# Nanobody substitutions against ribonuclease VapC

The target is ribonuclease VapC: MAEPVRGLLDTSVVIDHDVIDPAALPDESAISAVTLAELAAGPHATEDTEERARRQHRLEWAVGTWDPLPFDAQAARMYGLVFAMVKASGRQARSRLADLLIAATAAANGLPLYTRNPEDFAGLERVVDVKAV

The starting nanobody, numbered sequentially rather than by an antibody scheme: QVQLQESGGGLVQAGGSLRLSCAASGSTFSDYNFGWYRQAPGKEREFVAAINTSGSTYYRDSVKGRFTISRDNAKNTVYLQMNSLKPEDTAVYYCAALEARGKLTRQYWGQGTQVTVSS

A model of the two together, with the target as the first chain:
Amino acid sequence: MAEPVRGLLDTSVVIDHDVIDPAALPDESAISAVTLAELAAGPHATEDTEERARRQHRLEWAVGTWDPLPFDAQAARMYGLVFAMVKASGRQARSRLADLLIAATAAANGLPLYTRNPEDFAGLERVVDVKAV
Amino acid sequence: QVQLQESGGGLVQAGGSLRLSCAASGSTFSDYNFGWYRQAPGKEREFVAAINTSGSTYYRDSVKGRFTISRDNAKNTVYLQMNSLKPEDTAVYYCAALEARGKLTRQYWGQGTQVTVSS
């Protein structure tokens, strides 16, 4: 029997869920509370009525699908190591805080991180296993 | 482990209707979120509709207003009512079940049922 593949989905994967072949995603998935926050901001970040509606539906779908992993004390401590890796690699100016918090959450929970944009996590290979989809 | 079996597919004229059923066994039905996906020949599988444990529903934009997902917890069955069918709706339709396992969500798949919409 094959062991289920587990992973944390970053925000890009959740946004693109309807165009990603489900076979490329883990059998068991989680999202971060930071991803939920980004999705919750989404409807408010557009002037286009049709796009706002799509983003609102995506948020509702995500809320109904996952109970998100909190950014707790363990993730906060892991963020220190993530920060050190970004600084050591010279990528501070390129890194979005949300991506680093998501990576810290994945690392704290021992989960591979699934993303559409693996370059956004370059330099973190010692801390988190990044999977491109 | 939940097991899923789809039924109700077939050949239908454009503008017609079909009702797909997904029978779930082997677990507590009311604890699962469910969804329908579809895969046309030569294309990747795509999301169609979902229903959560509270009864809230979600749809791909191209099917909104034409398709309705529902669940009957007493019969352990999920339905997809498909109205105003178009040839582009032709695909194998798959039922999926989503099981919450703490903070992880596990996805299970049925074997699929063919829907063919003729012009």
């Amino acid at each position: 029997m094959a062991e289920p593949v587990r992973g944390l989905l970053d925000t890009s994967v959740v946004i693109d869920h309807d165009v990603i072949d489900p076979a490329a995603l883990p059998d068991e998935s989680a999202i971060s509370a930071v991803t939920l926050a980004e999705l919750a901001a989404g409807p408010h970040a557009t002037e286009d009525t049709e796009e706002r509606a799509r983003r609102q539906h995506r948020l509702e779908w995500a809320v109904g699908t996952w109970d998100p992993l909190p950014f707790d004390a363990q993730a906060a401590r892991m963020y220190g190591l993530v920060f050190a890796m970004v600084k050591a690699s010279g990528r501070q100016a390129r890194s979005r805080l949300a991506d680093l918090l998501i990576a810290a959450t994945a690392a704290a929970n021992g989960l591979p991180l699934y993303t559409r944009n693996p370059e956004d996590f370059a330099g973190l290979e010692r801390v988190v296993d990044v999977k491109a989809v | 482990q939940v097991q899923l079996q789809e039924s109700g597919g077939g050949l239908v004229q454009a503008g017609g209707s079909l009702r797909l059923s997904c029978a779930a066994s082997g677990s507590t039905f009311s604890d699962y979120n469910f969804g329908w996906y579809r895969q046309a020949p030569g294309k990747e599988r795509e999301f169609v509709a979902a229903i959560n444990t509270s009864g809230s529903t979600y749809y791909r934009d191209s099917v909104k207003g034409r398709f309705t997902i529902s669940r009957d917890n007493a019969k352990n069955t999920v339905y997809l009512q498909m109205n105003s069918l178009k040839p582009e709706d032709t695909a194998v339709y798959y039922c999926a079940a989503l099981e919450a396992r703490g903070k992880l969500t596990r996805q299970y798949w049925g074997q699929g049922t063919q829907v063919t919409v003729s012009s």

Every structure here is computed, and every verdict on binding is a prediction drawn from a modelled interface, not a measurement.

## CDR3 at the target's Glu28 strand

Binder Arg106, in CDR3, lies against target Glu28 and forms a salt bridge with it. How does Arg106Ser alter the way the binder recognises the target?

Prediction: Recognition worsens relative to the parent, meaning the best design so far. Serine still hydrogen-bonds to Glu28, but this short, neutral side chain probably cannot replace arginine's packing and charge.

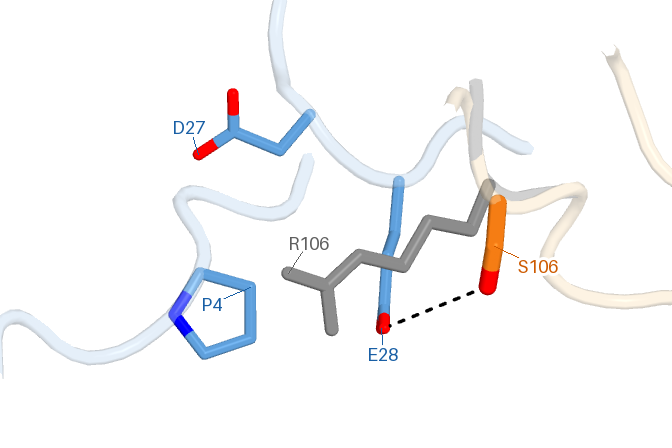
Arg106Ser beside target Pro4, Asp27 and Glu28, with the old side chain gray, the new one orange and target residues blue. Each close-up shows one of several predicted models, with close polar atoms joined by dashes; the text counts only contacts that most of the models share.

Arg106Phe replaces the same partner of Glu28 with an aromatic ring. Is this design a weaker or stronger partner for the target?

Prediction: Much weaker, it appears. The model cannot place Phe106 reliably, so its contacts are unknown. Bulk alone seems a poor replacement for a flexible, positive side chain beside a carboxylate. Arg106 stays.

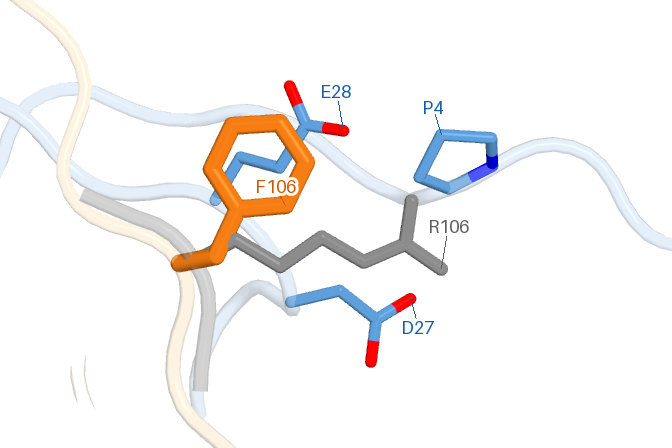
Arg106Phe with target Pro4, Asp27 and Glu28.

## CDR2 against the target helix

Binder Tyr58, in CDR2, rests against Trp61 on a target helix. Is Tyr58Phe worth pursuing for binding?

Prediction: Yes, it is expected to bind better. Phe58 keeps the Trp61 contact and also meets target His57 and Glu60. Removing the hydroxyl may let the ring settle more closely against the helix. This design becomes the parent.

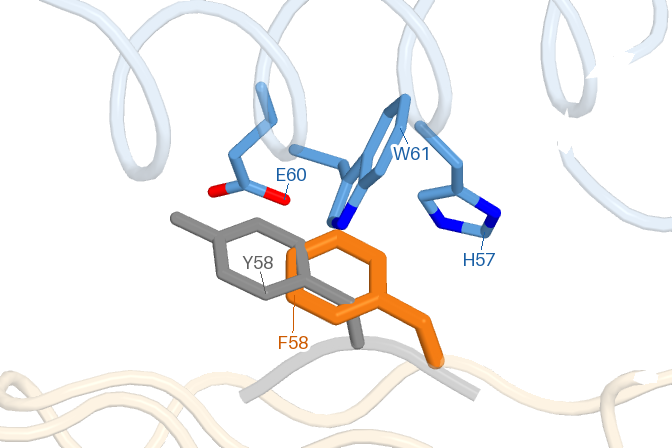
Tyr58Phe with target His57, Glu60 and Trp61.

Nearby in CDR2, Ser56 only grazes target Glu60. Compared with the parent, does Ser56Lys improve binding?

Prediction: No, modelled binding is about on a par. Lysine forms a salt bridge with Glu60, and binder Glu44 no longer sits close to the like-charged target Asp21, but Phe58 loses its contact with His57. These changes may offset one another, and exposed salt bridges often add little. Ser56 stays.

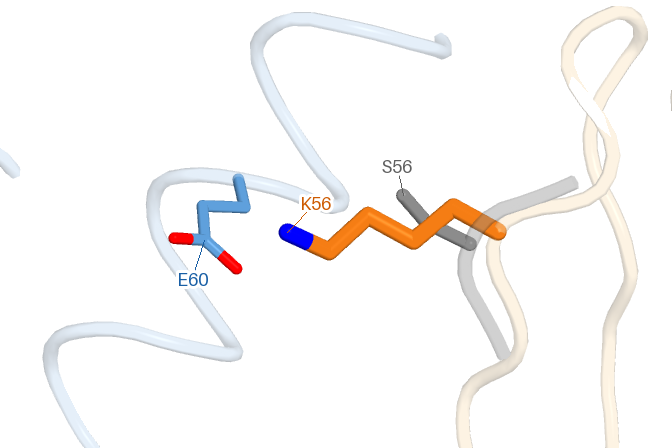
Ser56Lys with target Glu60.

## The CDR3 backbone pairing and the helix face

In CDR3, Thr105 makes a backbone-to-backbone hydrogen bond with target Ser29 and also bonds to the backbone of target Thr65. Would swapping the parent for Thr105Phe improve our hit?

Prediction: No, a large setback. The model gives no dependable placement for Phe105. A plausible reading is that the ring is too big for a site that suits a small polar residue. The parent stands.

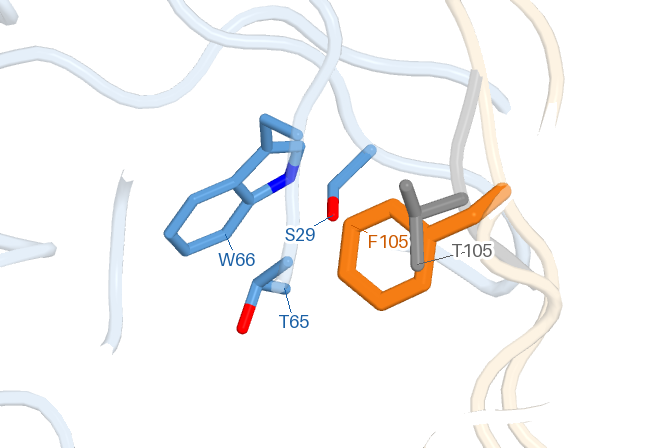
Thr105Phe with target Ser29, Thr65 and Trp66.

Binder Arg101, also in CDR3, has its own salt bridge to target Glu28. How does Arg101Phe alter recognition?

Prediction: Recognition is essentially unchanged. Phe101 makes no lasting contact with the target, which suggests that this salt bridge is dispensable, perhaps because Arg106 also pairs with Glu28. The substitution is not carried forward.

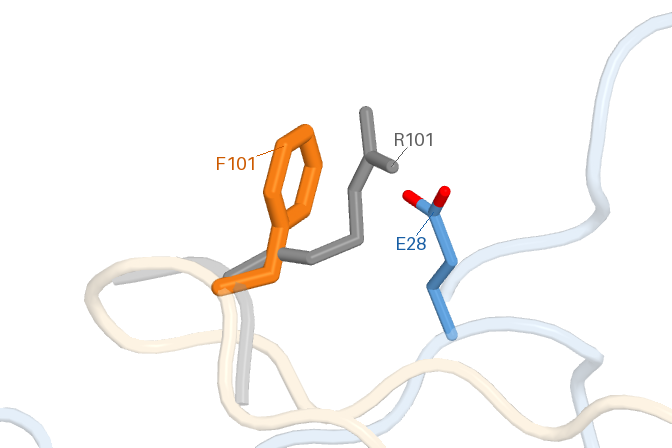
Arg101Phe with target Glu28.

In CDR2, Phe58 lies across target His57, Glu60 and Trp61. Does Phe58Asn make a weaker or stronger partner?

Prediction: Weaker, it appears. Asn58 trades the helix packing for a hydrogen bond to target Asp18. CDR3 shifts too: Arg101 leaves Glu28, binder Arg101 and Gly102 pair with the backbones of target Thr65 and Asp67, and binder Leu104 exchanges target Ser29 for target Leu111. The new contacts apparently do not repay the loss of the ring, so Phe58 stays.

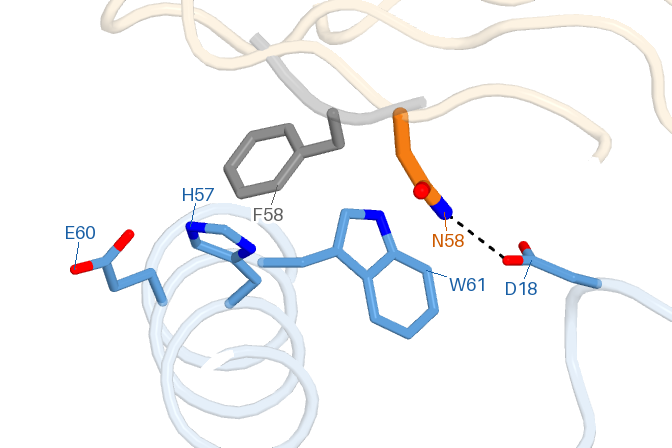
Phe58Asn with target Asp18, His57, Glu60 and Trp61.

Thr105Met puts a long, flexible side chain at the CDR3 position that bonds to the backbones of target Ser29 and Thr65. Is it worth pursuing?

Prediction: No, it is expected to bind far worse. Met105 keeps the Ser29 bond and leans on target Trp66, but loses the Thr65 bond. Arg101 again leaves Glu28, bonding to the target backbone at Val63 and Thr65, while Gly102 pairs with Asp67. Together with Thr105Phe, this suggests that threonine's compact shape, its hydroxyl or both matter. Thr105 stays.

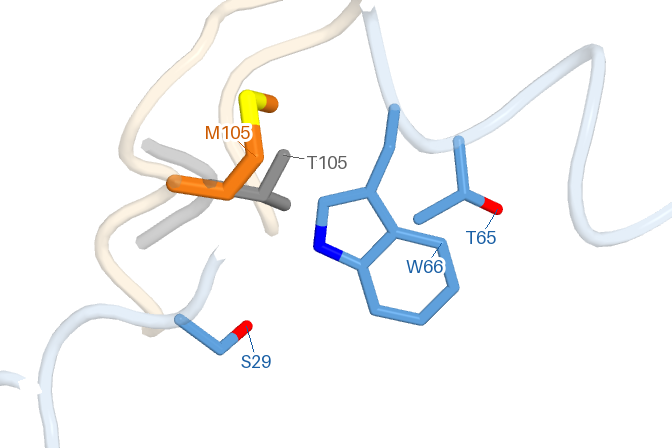
Thr105Met with target Ser29, Thr65 and Trp66.

## The flanks of CDR3

Binder Leu98, early in CDR3, makes only glancing contact with target Thr65. Does Leu98Phe improve binding over the parent?

Prediction: No, computed binding is much the same. Phe98 finds no stable partner, and binder Leu104 loses its contact with target Arg6. The larger side chain seems to add no useful surface, so Leu98 stays.

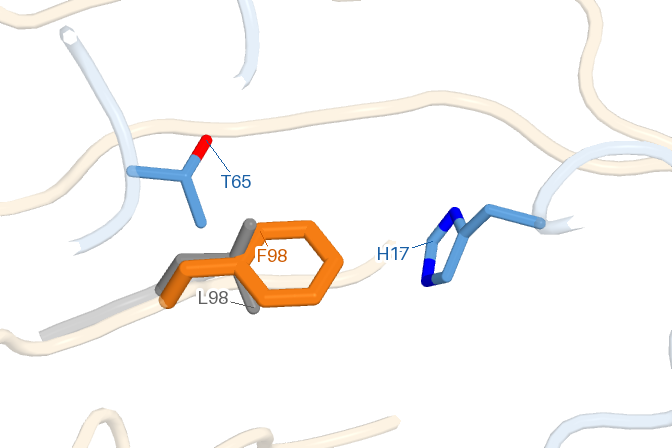
Leu98Phe with target His17 and Thr65.

Near the other end of CDR3, Gln107 pairs with target Asp27 through a hydrogen bond between their backbones. Would swapping the parent for Gln107Ile improve our hit?

Prediction: Yes, a large improvement. Ile107 preserves that bond and adds packing against Asp27. Beta-branched residues favour an extended backbone, so isoleucine may also steady the pairing. The new parent carries Tyr58Phe and Gln107Ile.

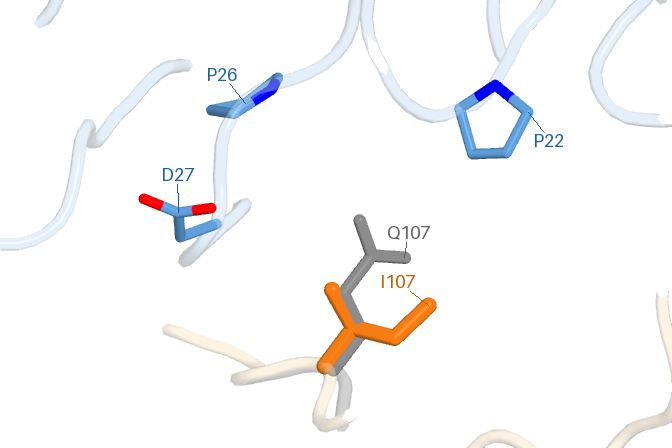
Gln107Ile with target Pro22, Pro26 and Asp27.

## The middle of CDR3 and the Asp67 loop

Binder Lys103 lies along target Asp67 and Leu69, forms a salt bridge with Asp67 and hydrogen-bonds to the backbone of target Pro68. How does Lys103Leu alter recognition?

Prediction: Recognition worsens. Leucine retains the packing against Asp67 and Leu69 but makes neither polar interaction. Lysine's charged tip therefore seems to contribute beyond its hydrocarbon stem, and Lys103 stays.

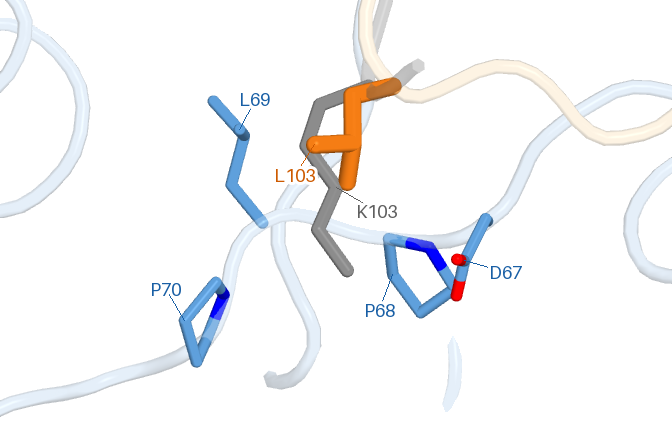
Lys103Leu with target Asp67, Pro68, Leu69 and Pro70.

In this parent, binder Arg101 still forms its salt bridge with target Glu28. Is Arg101Tyr a weaker or stronger partner?

Prediction: Much weaker, it appears. Tyr101 holds no steady contact with the target. Phenylalanine lost the same bridge with little effect, although in an earlier parent, so the contacts do not explain this drop. Arg101 stays.

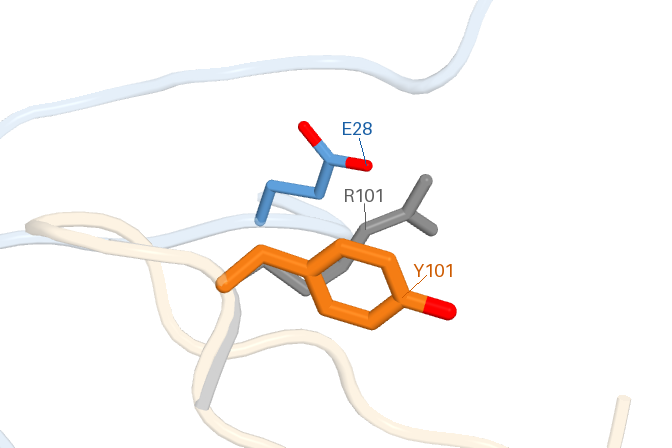
Arg101Tyr with target Glu28.

The next CDR3 residue, Gly102, only brushes target Asp67. Is Gly102Val worth pursuing?

Prediction: Yes, it is expected to bind better. Val102 pairs backbone to backbone with Asp67, while Arg101 does so with Thr65 and rests against target Gly64. Binder Thr57 also gains a backbone hydrogen bond to target His57. In exchange, Arg101 and Arg106 lose their salt bridges to Glu28, and Thr105 loses its bond to Thr65. Valine is less flexible than glycine and may hold the loop in register with the target. Gly102Val joins the parent.

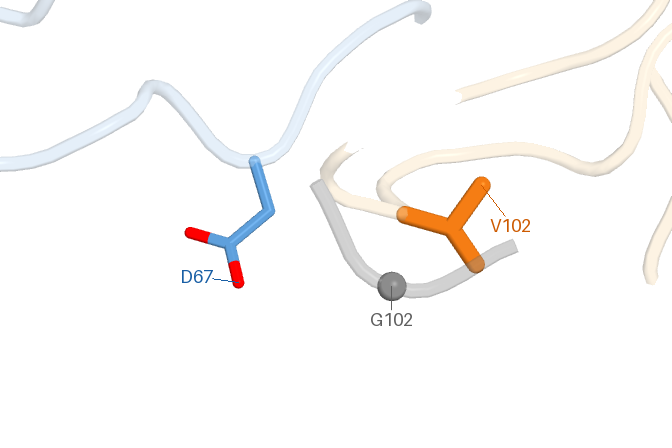
Gly102Val with target Asp67.

## Along the helix and into the adjoining loop

Binder Phe58 still covers target His57, Glu60 and Trp61. Compared with the new parent, does Phe58Val improve binding?

Prediction: No, modelled binding declines. Val58 reaches only Trp61, and binder Thr57 loses its bond to target His57. Being hydrophobic seems insufficient here without the breadth of a ring. Phe58 stays.

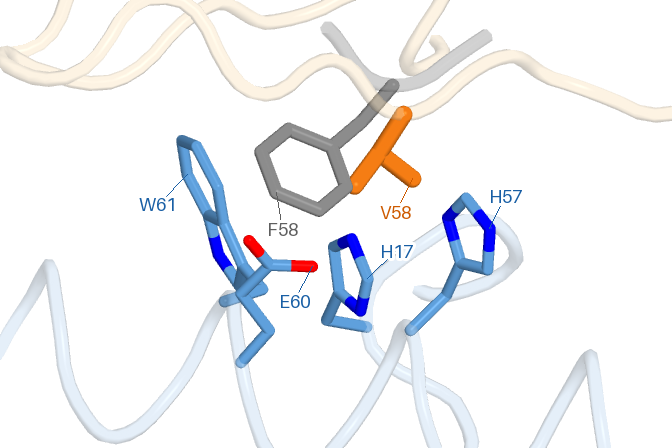
Phe58Val with target His17, His57, Glu60 and Trp61.

Binder Arg101 now sits against target Gly64 and pairs with the backbone of Thr65. Would swapping the parent for Arg101Gly improve our hit?

Prediction: No, a large setback. The backbone bond survives and binder Asn33, in CDR1, gains a hydrogen bond to Thr65, but the Gly64 packing goes, as does the bond from binder Thr57 to target His57. Glycine may loosen the loop, though that would not account for the tyrosine result. Arg101 stays.

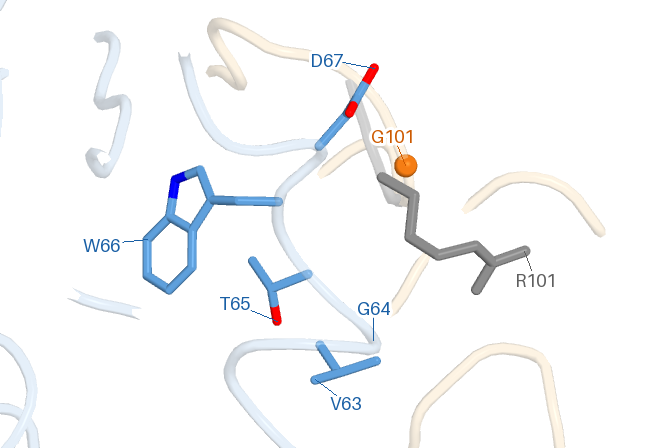
Arg101Gly with target Val63, Gly64, Thr65, Trp66 and Asp67.

In CDR3, Ala100 is only just in contact with target Gly64 and Thr65. How does Ala100Val alter recognition?

Prediction: Recognition worsens. Val100 engages the target no more closely, but its neighbours rearrange. Binder Asn33 and Asn52 meet target Trp61, Asn33 moves its hydrogen bond from the Gly64 backbone to Thr65, and Arg101 loses its packing against Gly64. The extra bulk may disturb the fit around that glycine. Ala100 stays.

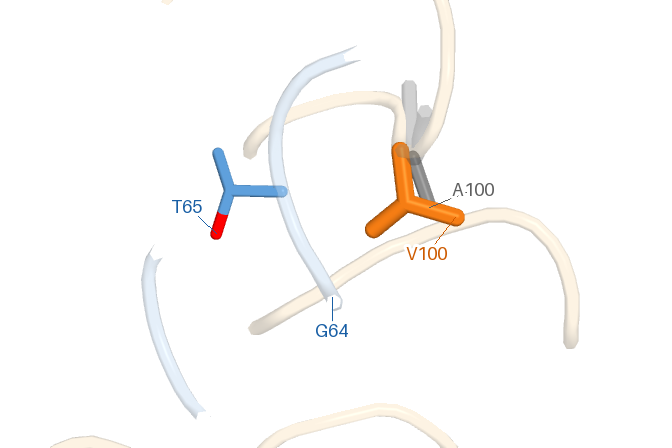
Ala100Val with target Gly64 and Thr65.

Binder Lys103 still lies along target Asp67 and Leu69, with its salt bridge to Asp67. Is Lys103Gly a weaker or stronger partner?

Prediction: Much weaker, it appears. Gly103 merely skims target Ser29, Ala30, Trp66 and Asp67, and a new bond from binder Asn33 to Thr65 does not compensate. Leucine kept the packing, whereas glycine gives up both packing and charge, which probably explains the larger penalty. Lys103 stays.

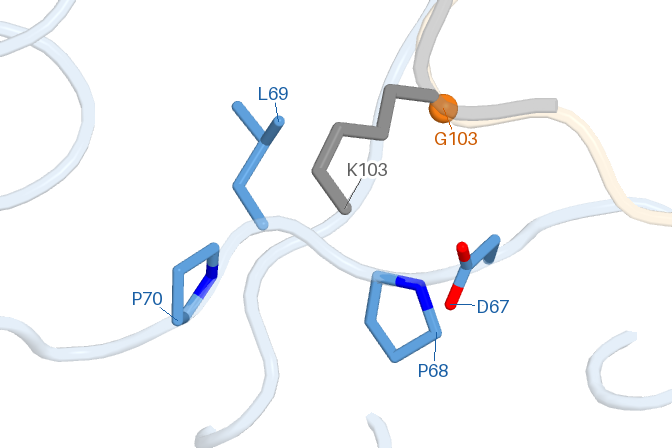
Lys103Gly with target Asp67, Pro68, Leu69 and Pro70.

## The whole interface

The best design combines Tyr58Phe, Gly102Val and Gln107Ile and is predicted to bind far better than the starting nanobody.

Its sequence: QVQLQESGGGLVQAGGSLRLSCAASGSTFSDYNFGWYRQAPGKEREFVAAINTSGSTFYRDSVKGRFTISRDNAKNTVYLQMNSLKPEDTAVYYCAALEARVKLTRIYWGQGTQVTVSS

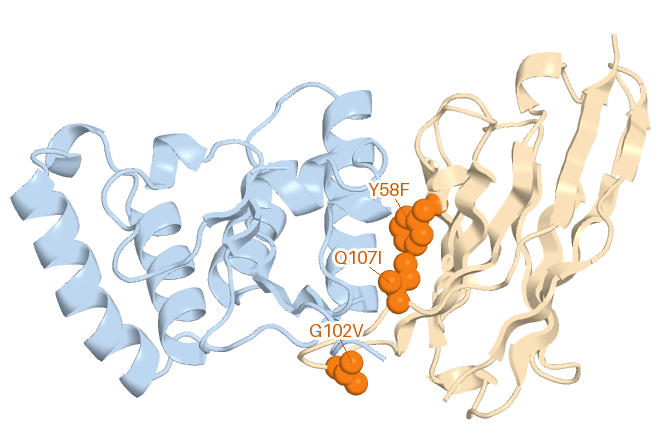
The final complex, with the target pale blue, the binder pale orange and the side chains changed by Tyr58Phe, Gly102Val and Gln107Ile as orange spheres.

The predictions favour a binder whose CDR3 pairs with the backbone of VapC: binder positions 101 and 102 with target Thr65 and Asp67, and positions 105 and 107 with target Ser29 and Asp27. Beta-branched side chains suit this arrangement, with valine at 102, threonine at 105 and isoleucine at 107. Long, positive side chains are preferred at 103 and 106, beside target Asp67 and Glu28. Their packing probably counts as well as their charge, since Arg106 ends up against target Pro4 and Glu28 without a salt bridge.

On the target helix, the predictions favour phenylalanine at binder position 58 over tyrosine, valine or asparagine. Binder Leu104 against the target strands, and framework Tyr37, Arg45 and Trp109 around target Pro22, also form part of the modelled interface, though no substitution tests them.

The changes to avoid in the binder are extra bulk at 100 or 105, glycine or tyrosine at 101, and neutral replacements at 103 or 106. A new salt bridge from position 56, or phenylalanine at 98 or 101, brings no predicted gain.